# Substitutions in a nanobody designed against uracil-DNA glycosylase

The target is uracil-DNA glycosylase from Mycoplasmatota.

Target sequence: MKDSWLNILQSEGKKEYFQKIISKLSQAEKEGEIYPEQTKMFRAFEFFQVNQTKVVFLGQDPYPSKGFADGLAFSSMNQKERPKSLQNIFLELKKDYPEVLLKSNSLDNWAKQGVLLLNTQLTVSSGKANSHKNFGWENFIIQVLKEVDKANENVVYVALGNKAYETYLKANIKINKMLRLSHPSPLSYNKSFKDGHLFLKINQRLKELNQQEIDFSTK

Starting nanobody, numbered sequentially along the chain: QVQLVESGGGLVQAGDSLRLSCAASGLTLGSSAQGWFRQAPGREREFVASIASRDGRTYGTDSVKGRFAISRDNAKNTMYLQMNSLKPEDTAVYYCAASRNVWSYFALDYWGQGTQVTVSS

This is the structural model for those sequences.
């Protein structure tokens, strides 16, 4: 974990709401496995400092199936089976960049380039999607987003679906810093994520901000 | 009846090394959350380093990274802080802390009495 993220976690970890997250995690572990593994829970904070954030993708919660969640939103450590939302992300990525190389389901290569792949809930109980929504994770994530925006004026915020959009609003992220599309899940893919040209739009905004573009290949 | 006992502090010169020890009783460090904290005069207590119980992954602040190394000996139920290339700004009382809940990162329940580290220029 890079020091600037650790400072945020240290400050928030002293607060009562964070103590309740900890208590609820301990209780949930008694009833089943929690994903991702504890050592991967803050993995989104291991690639760059807060002020080096270029793009934010906001997911909901980790994959609830064993062997999938790797601590990065939408990313998976499962190389045999691709999550459906990630399948739709890669489908649209190939439309934007036909020569893109998609060698794995891991999005580590994006994270290494300053893409913050952050879920609004950092944990999930095995087999129970959205099961940690009331643990208090949203309070922590809103604070993380505020610190990102305070530290860098030139961040591109990707709002996939209404919950991500509302979370950015709660963090006081200005609408003109957002790229808003429907969520890539099968239920909403056809609304506006399909043919939304998200990846071209991200790199066009980075170019306008005099930032290096993201190579969206996976390794 | 949890006790954490720090040792290994002292007065040293800038550039020197020290190794701090934290012996635990009434709590198994290998199944607990734990770390080192420090408090300089007139400052708030701050986090220095932690070691995960499950995989031994370490975390440390940027100000000590590459100079300080946290480790744990589960057989002795003892946590260590190896402090190299010490600077006057490292002068503080150093505390070890732990909690039975492995999900506790910076909200640790049990604290040692502290050991003084003084680095003269």
């Amino acid at each position: 974990m890079k020091d600037s993220w650790l400072n945020i976690l240290q400050s928030e970890g002293k607060k009562e709401y964070f103590q309740k997250i900890i208590s609820k995690l301990s209780q949930a572990e008694k009833e089943g496995e929690i994903y991702p593994e504890q050592t991967k829970m803050f993995r989104a904070f291991e690639f760059f400092q807060v002020n080096q954030t270029k793009v934010v993708f906001l997911g909901q919660d980790p994959y609830p199936s064993k062997g999938f969640a790797d601590g990065l939103a939408f990313s998976s450590m499962n190389q045999k089976e691709r999550p459906k939302s990630l399948q739709n992300i890669f489908l649209e990525l190939k439309k934007d960049y036909p020569e893109v190389l998609l060698k794995s389901n891991s999005l580590d290569n994006w994270a290494k380039q300053g893409v913050l792949l952050l879920n609004t809930q950092l944990t999930v109980s095995s087999g129970k999607a959205n099961s940690h929504k009331n643990f208090g994770w949203e309070n922590f994530i809103i604070q993380v987003l505020k610190e990102v925006d305070k530290a860098n004026e030139n961040v591109v915020y990707v709002a996939l679906g209404n919950k991500a959009y509302e979370t950015y609003l709660k963090a006081n992220i200005k609408i003109n810093k957002m790229l808003r599309l429907s969520h890539p899940s099968p239920l909403s893919y056809n609304k506006s994520f399909k043919d939304g040209h998200l990846f071209l739009k991200i790199n066009q905004r980075l170019k306008e901000l005099n930032q290096q573009e993201i190579d969206f290949s996976t390794k | 009846q949890v006790q954490l006992v720090e040792s290994g502090g002292g007065l040293v010169q800038a550039g020197d090394s020290l190794r701090l020890s934290c012996a635990a009783s009434g709590l198994t460090l290998g199944s607990s959350a734990q770390g080192w904290f420090r408090q300089a005069p007139g400052r708030e207590r701050e986090f220095v380093a932690s070691i995960a119980s499950r995989d031994g992954r370490t975390y440390g602040t940027d100000s000590v990274k590459g100079r300080f190394a946290i480790s744990r000996d589960n057989a002795k139920n003892t946590m260590y802080l190896q402090m190299n290339s010490l600077k006057p700004e490292d002068t503080a009382v150093y505390y070890c802390a732990a909690s039975r809940n492995v999900w506790s990162y910076f909200a640790l329940d049990y604290w040692g009495q502290g050991t003084q580290v003084t680095v003269s220029s």

All structures and binding outcomes here come from computation rather than experiment.

## Trial 1

Due to isoleucine in place of the binder's Val102, glutamine in place of Tyr105 and leucine in place of Phe106, the predicted interaction is undermined. In the starting design, these CDR3 residues cover two target patches: Val102 meets Gln38, Tyr105 lies against Gln38, Met41 and Phe42, and Phe106 against Leu6, Leu9 and Gln10. The variant has no reliable pose. Removing two aromatic rings may cost nonpolar contact, but no single substitution can be blamed.

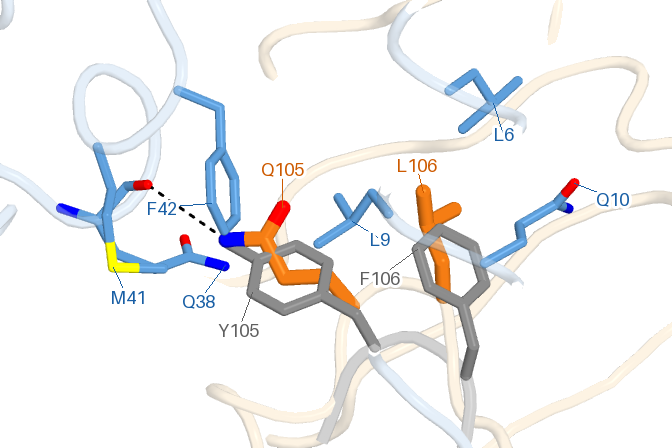
Leu106 and Gln105 near target Leu6, Leu9, Gln38 and Phe42, with old side chains gray, new ones orange and target residues blue. The close-ups each come from a single predicted structure, whose polar contacts are dashed; some don't hold up in repeat predictions, and the text doesn't count them.

## Trial 2

Tyrosine in place of Arg54, threonine in place of Asp55 and tyrosine in place of Arg57 are expected to weaken the complex greatly. In the running best, CDR2's Arg54 and Arg57 form salt bridges with target Glu29 and Glu46, respectively, and Asp55 hydrogen-bonds to target Thr39. Neutral tyrosines cannot supply those charge pairs, which may be why the model finds no dependable pose.

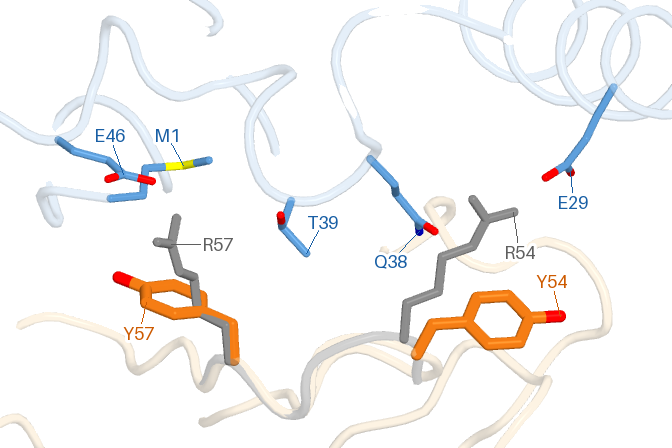
Tyr54 and Tyr57, laid onto the earlier pose, with target Glu29, Thr39 and Glu46.

## Trial 3

On this prediction, glutamate in place of Arg54, glutamine in place of Arg57 and glycine in place of Tyr59 would make binding far weaker. The variant cannot be placed with confidence. Both arginines again lose their charge pairing, and the old pose would bring Glu54 toward the like-charged target Glu29. Tyr59 only grazes target Met1 and Thr39, so the arginines are the likelier cause.

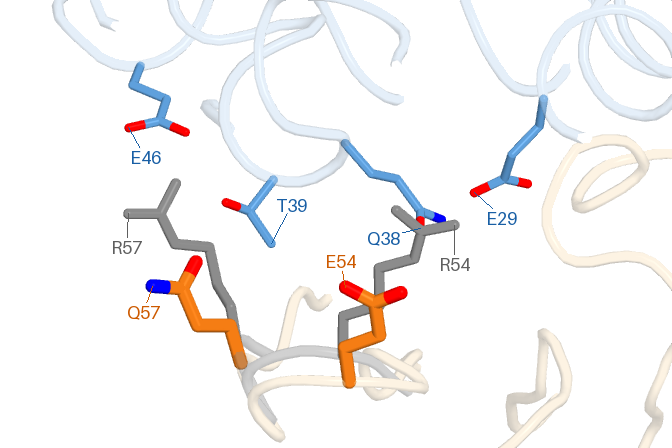
Gln57 and Glu54, laid onto the earlier pose, with target Glu29, Gln38 and Glu46.

## Trial 4

The variant with serine in place of Arg54, valine in place of Phe106 and valine in place of Ala107 is likely to bind much less avidly than the running best. Its pose is uncertain. Serine cannot form the salt bridge to target Glu29, and valine offers less surface than Phe106 to target Leu6 and Leu9. Ala107 only brushes target Gly13. Any of the three changes could contribute.

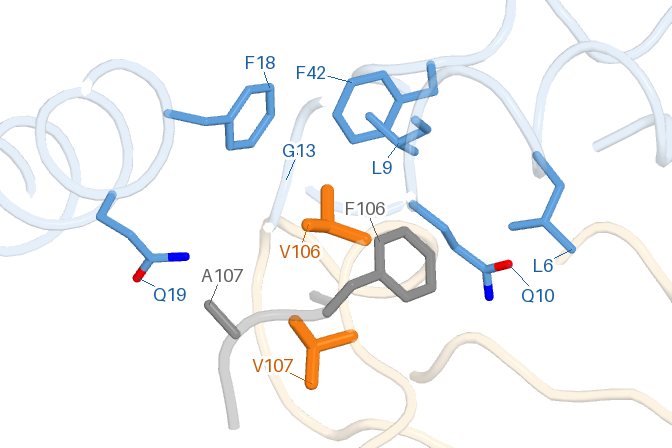
Val106 and Val107 with target Leu6, Leu9, Gln10 and Gly13.

## Trial 5

Due to arginine in place of Trp103, the modelled interaction is severely undermined. This CDR3 tryptophan nestles among target Ile22, Leu25, Ser26, Glu29, Ile34, Gln38 and Met41, and hydrogen-bonds to Glu29. Arginine could in principle pair with that glutamate, yet no convincing pose emerges. The largely nonpolar pocket appears to suit a broad ring better than a flexible, charged chain.

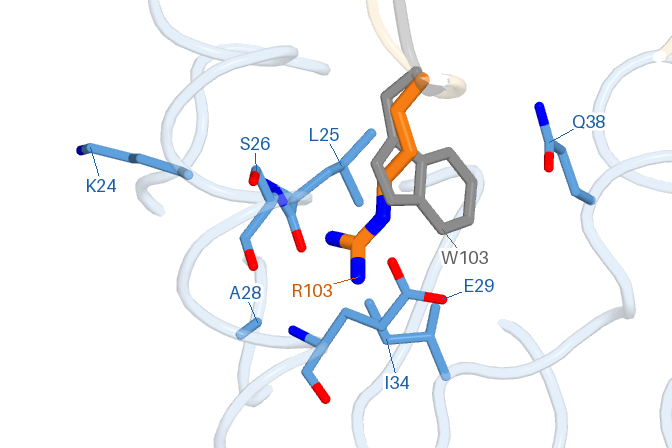
Arg103, laid onto the earlier pose, with target Leu25, Ser26, Glu29 and Ile34.

## Trial 6

Tryptophan in place of Asp55, phenylalanine in place of Tyr59 and tyrosine in place of Phe106 are expected to weaken the complex, though with some doubt. Trp55 gives up aspartate's hydrogen bond to target Thr39 and finds no lasting partner, while Phe59 settles against that threonine. Tyr106 keeps target Leu6 and Leu9 but trades Gln10 for Met1 and Phe42. These mixed gains and losses point to no clear cause.

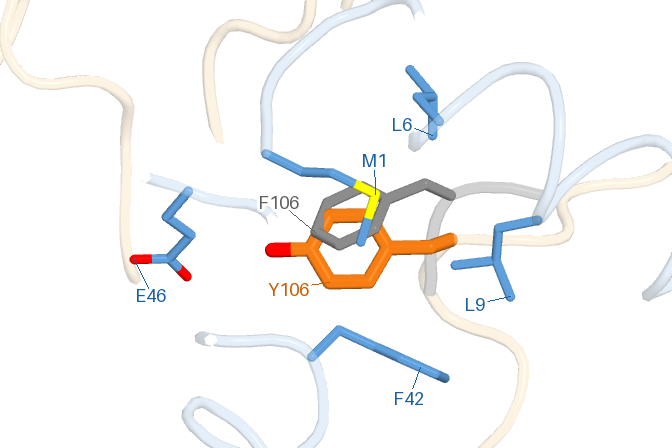
Tyr106 with target Met1, Leu6, Leu9 and Phe42, the old binder laid onto the new pose.

## Trial 7

On this prediction, serine in place of Asn101, arginine in place of Ser104 and threonine in place of Tyr105 would make binding much weaker. In the running best, Asn101 and Ser104 lightly touch target Ile22, and Tyr105 covers target Gln38, Met41 and Phe42. The variant lacks a trustworthy pose. All three positions lie close to Trp103, so the changes may disturb how the loop presents that ring.

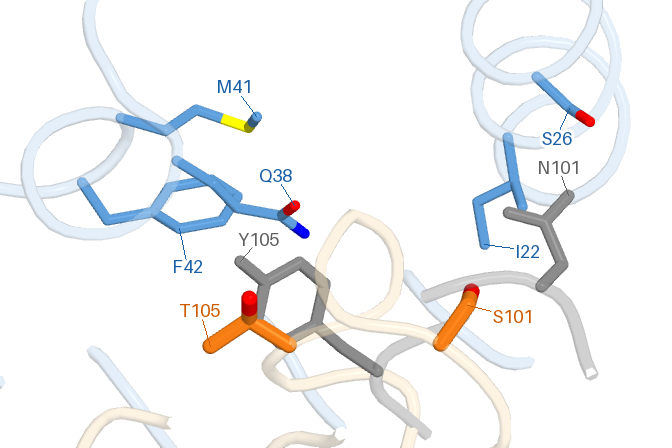
Thr105 and Ser101 with target Ile22, Ser26, Gln38 and Phe42.

## Trial 8

The variant with glycine in place of Trp103 is likely to bind far less avidly than the running best. It has no well-defined pose. Glycine removes the ring that fills the pocket at target Ile22, Leu25 and Ile34, along with the hydrogen bond to Glu29, and may also loosen the loop. Together with trial 5, this suggests that the tryptophan anchors the interface.

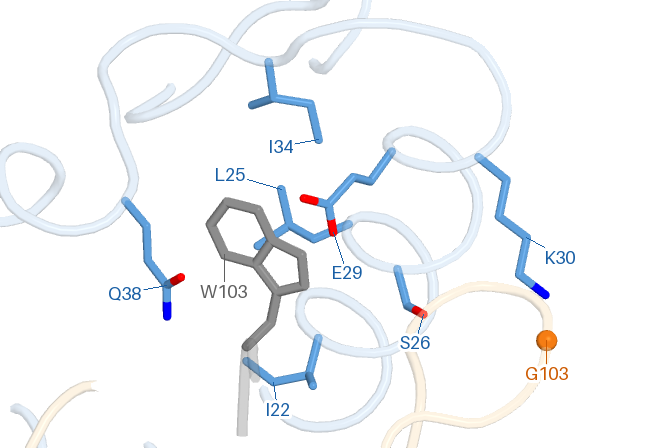
Gly103, laid onto the earlier pose, with target Ile22, Leu25, Glu29 and Ile34.

## Trial 9

Due to tyrosine in place of Arg54, glutamate in place of Arg57 and glycine in place of Asn101, the computed interaction is strongly undermined. The model cannot settle on a pose. Neither new CDR2 residue can form the old salt bridges, and Glu57 would face the like-charged target Glu46. This fits a preference for positive charge there, although Gly101 may also matter. The starting design remains the running best.

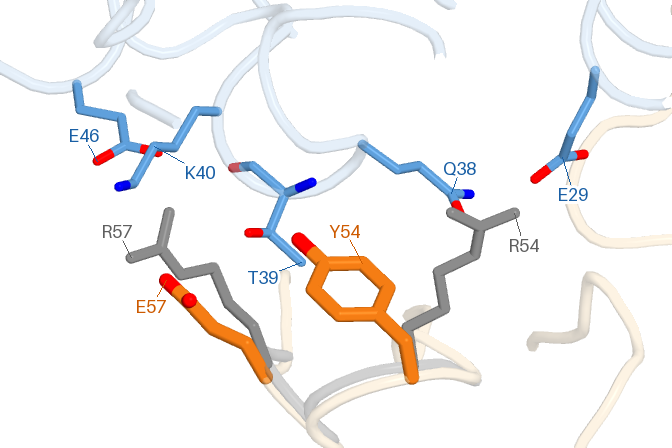
Tyr54 and Glu57, laid onto the earlier pose, with target Glu29, Thr39 and Glu46.

## Trial 10

Isoleucine in place of Tyr59 is expected to strengthen the complex. The CDR2 tyrosine makes only glancing contact with target Met1 and Thr39, and isoleucine makes no persistent contact at all. The contacts therefore do not explain the gain, though a smaller side chain might let its neighbours settle better. Ile59 is carried forward in the new running best.

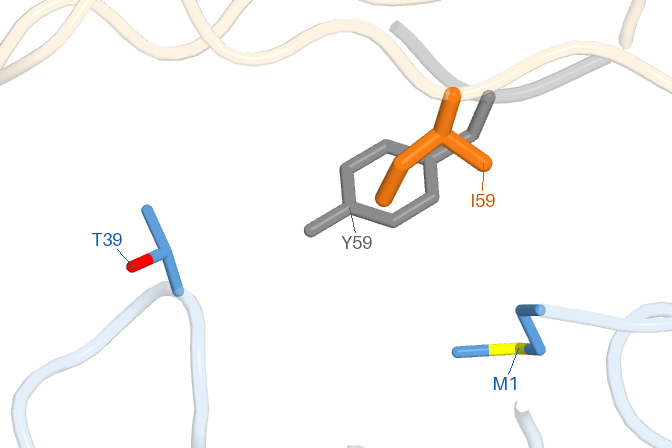
Ile59 with target Met1 and Thr39.

## Trial 11

On this prediction, glutamate in place of Asp55, isoleucine in place of Val102 and glutamate in place of Tyr105 would make binding stronger. Ile102 keeps the backbone hydrogen bond to target Gln38, and the binder's Phe106 now reaches target Phe42. However, Glu105 abandons tyrosine's contacts, Glu55 exchanges the bond to target Thr39 for a position near the like-charged Glu37, and Arg54 loses a hydrogen bond to Gln38.

The contacts explain the gain poorly, but Tyr105 is evidently dispensable in this combination. All three substitutions join the running best.

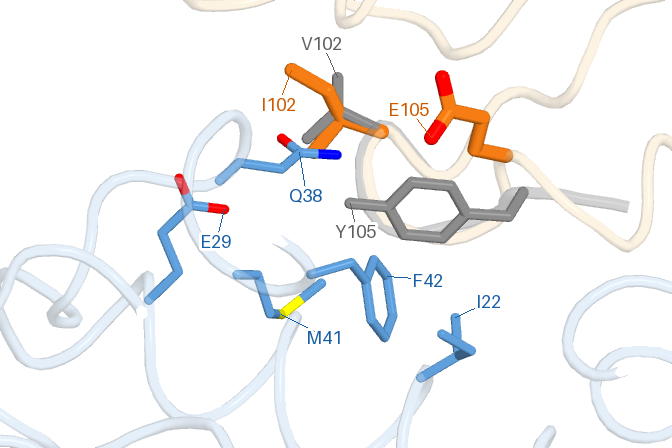
Glu105 and Ile102 with target Gln38, Met41 and Phe42.

## Trial 12

The variant with glutamate in place of Ser104 is likely to bind much less avidly than the running best. Serine only skims target Ile22, yet the variant has no reliable pose. The substitution puts a negative charge beside the binder's Glu105, but the contacts do not establish why it fares so poorly in this design.

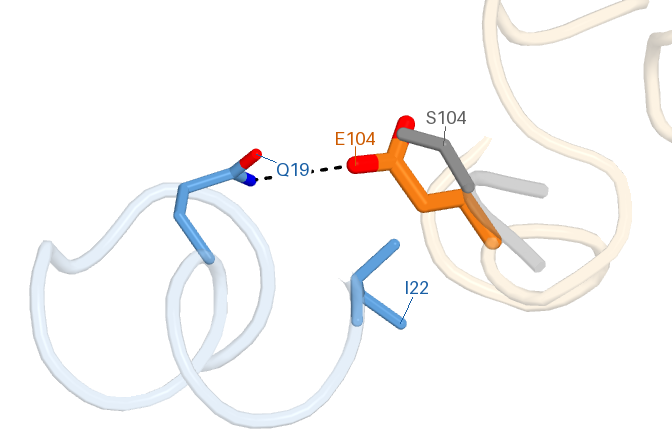
Glu104 with target Gln19 and Ile22.

## Trial 13

Due to lysine in place of Arg54, aspartate in place of Glu55 and arginine in place of Asn101, the predicted interaction is badly undermined. No confident placement is found. In the running best, Asn101 rests on target Ile22 and hydrogen-bonds to Ser26, where arginine may be too long. Lys54 retains positive charge for target Glu29 but lacks arginine's forked hydrogen-bonding group. Asp55 restores the starting residue, and the three effects cannot be separated.

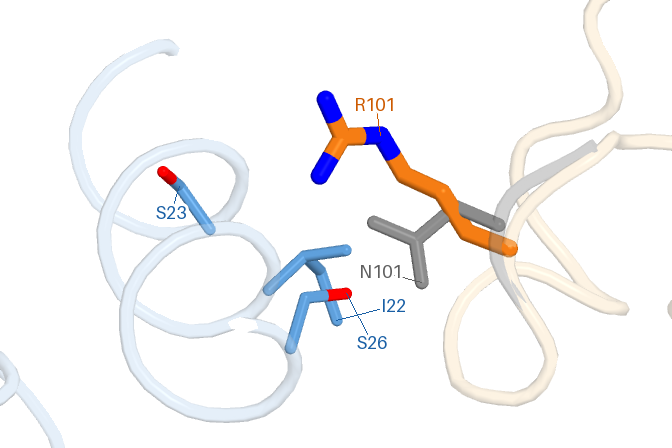
Arg101, laid onto the earlier pose, with target Ile22, Ser23 and Ser26.

## Trial 14

Asparagine in place of Glu105 is expected to weaken the complex markedly. Asn105 gains a hydrogen bond to target Gln38, where glutamate has no stable contact, and Phe106 gains target Met1. In the binder's framework, however, Phe47 loses target Gln10, and Asp62 loses both its backbone hydrogen bond and its packing with target Asp3. The binder may shift enough that these distant losses outweigh the local gain.

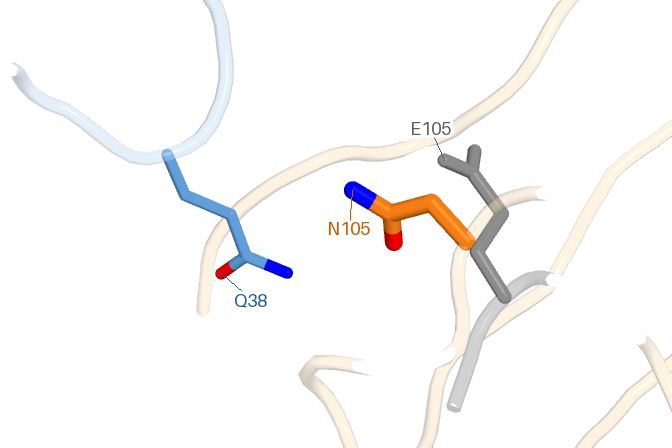
Asn105 with target Gln38.

## Trial 15

On this prediction, glycine in place of Glu55, glutamate in place of Ser104 and phenylalanine in place of Leu108 would make binding stronger. Gly55 removes the negative charge near target Glu37 and just touches Thr39. Glu104 hydrogen-bonds to target Gln19 and lies against Ile22, while Phe108, like leucine, has no consistent target contact. The binder's Arg54 and Glu105 both gain hydrogen bonds to target Gln38.

Since Glu104 alone fares badly in trial 12, its effect depends on the accompanying changes, perhaps on the relief of repulsion at position 55. All three substitutions are carried forward.

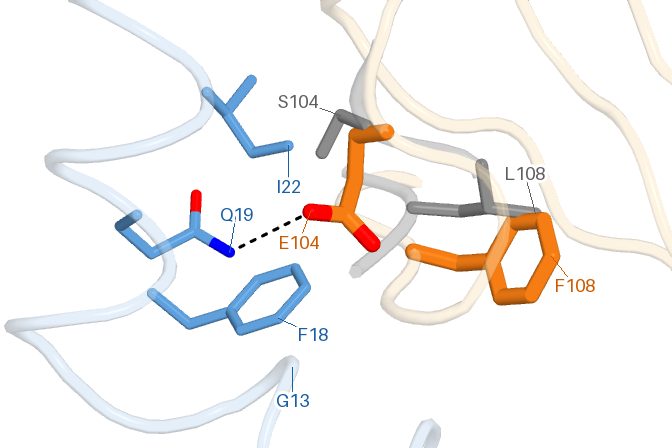
Glu104 and Phe108 with target Gly13, Phe18, Gln19 and Ile22.

## The best design and what the target favors

The trial 15 design is the best overall, with a confidently modelled interface and far stronger predicted binding than the start. It carries Gly55, Ile59, Ile102, Glu104, Glu105 and Phe108.

Final sequence: QVQLVESGGGLVQAGDSLRLSCAASGLTLGSSAQGWFRQAPGREREFVASIASRGGRTIGTDSVKGRFAISRDNAKNTMYLQMNSLKPEDTAVYYCAASRNIWEEFAFDYWGQGTQVTVSS

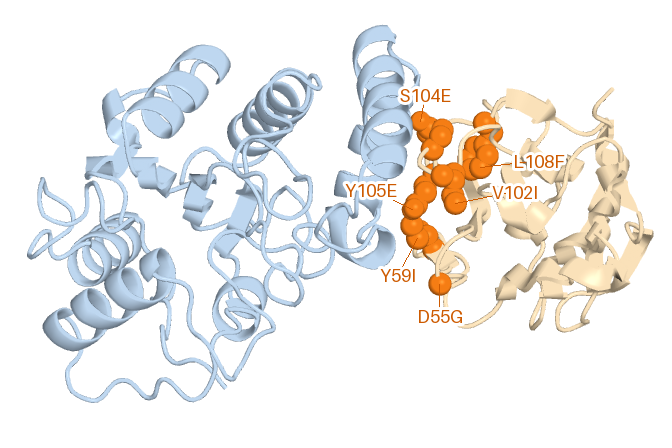
The final complex, with the target pale blue, the binder pale orange and side chains that differ from the start as orange spheres.

The predictions favor tryptophan at binder position 103, filling the pocket around target Ile22, Leu25, Ile34 and Met41 and hydrogen-bonding to Glu29. They also favor Phe106 against target Leu6, Leu9 and Phe42, and arginines at 54 and 57 paired with target Glu29 and Glu46. The evidence for these three is less direct, because none is replaced alone.

Around this core, the favored binder offers hydrogen bonds: Asn101 to target Ser26, Glu104 to Gln19, and Arg54, Glu105 and the Ile102 backbone to Gln38. Its framework holds Phe47 against target Leu6 and Gln10, and Asp62 against Asp3 and Gln49. Isoleucine is preferred to tyrosine at 59, and position 55 needs no side chain.

The predictions argue against replacing Trp103, removing or reversing the CDR2 arginine charges, adding Glu104 without its accompanying changes, and gaining a local hydrogen bond at the expense of framework contacts.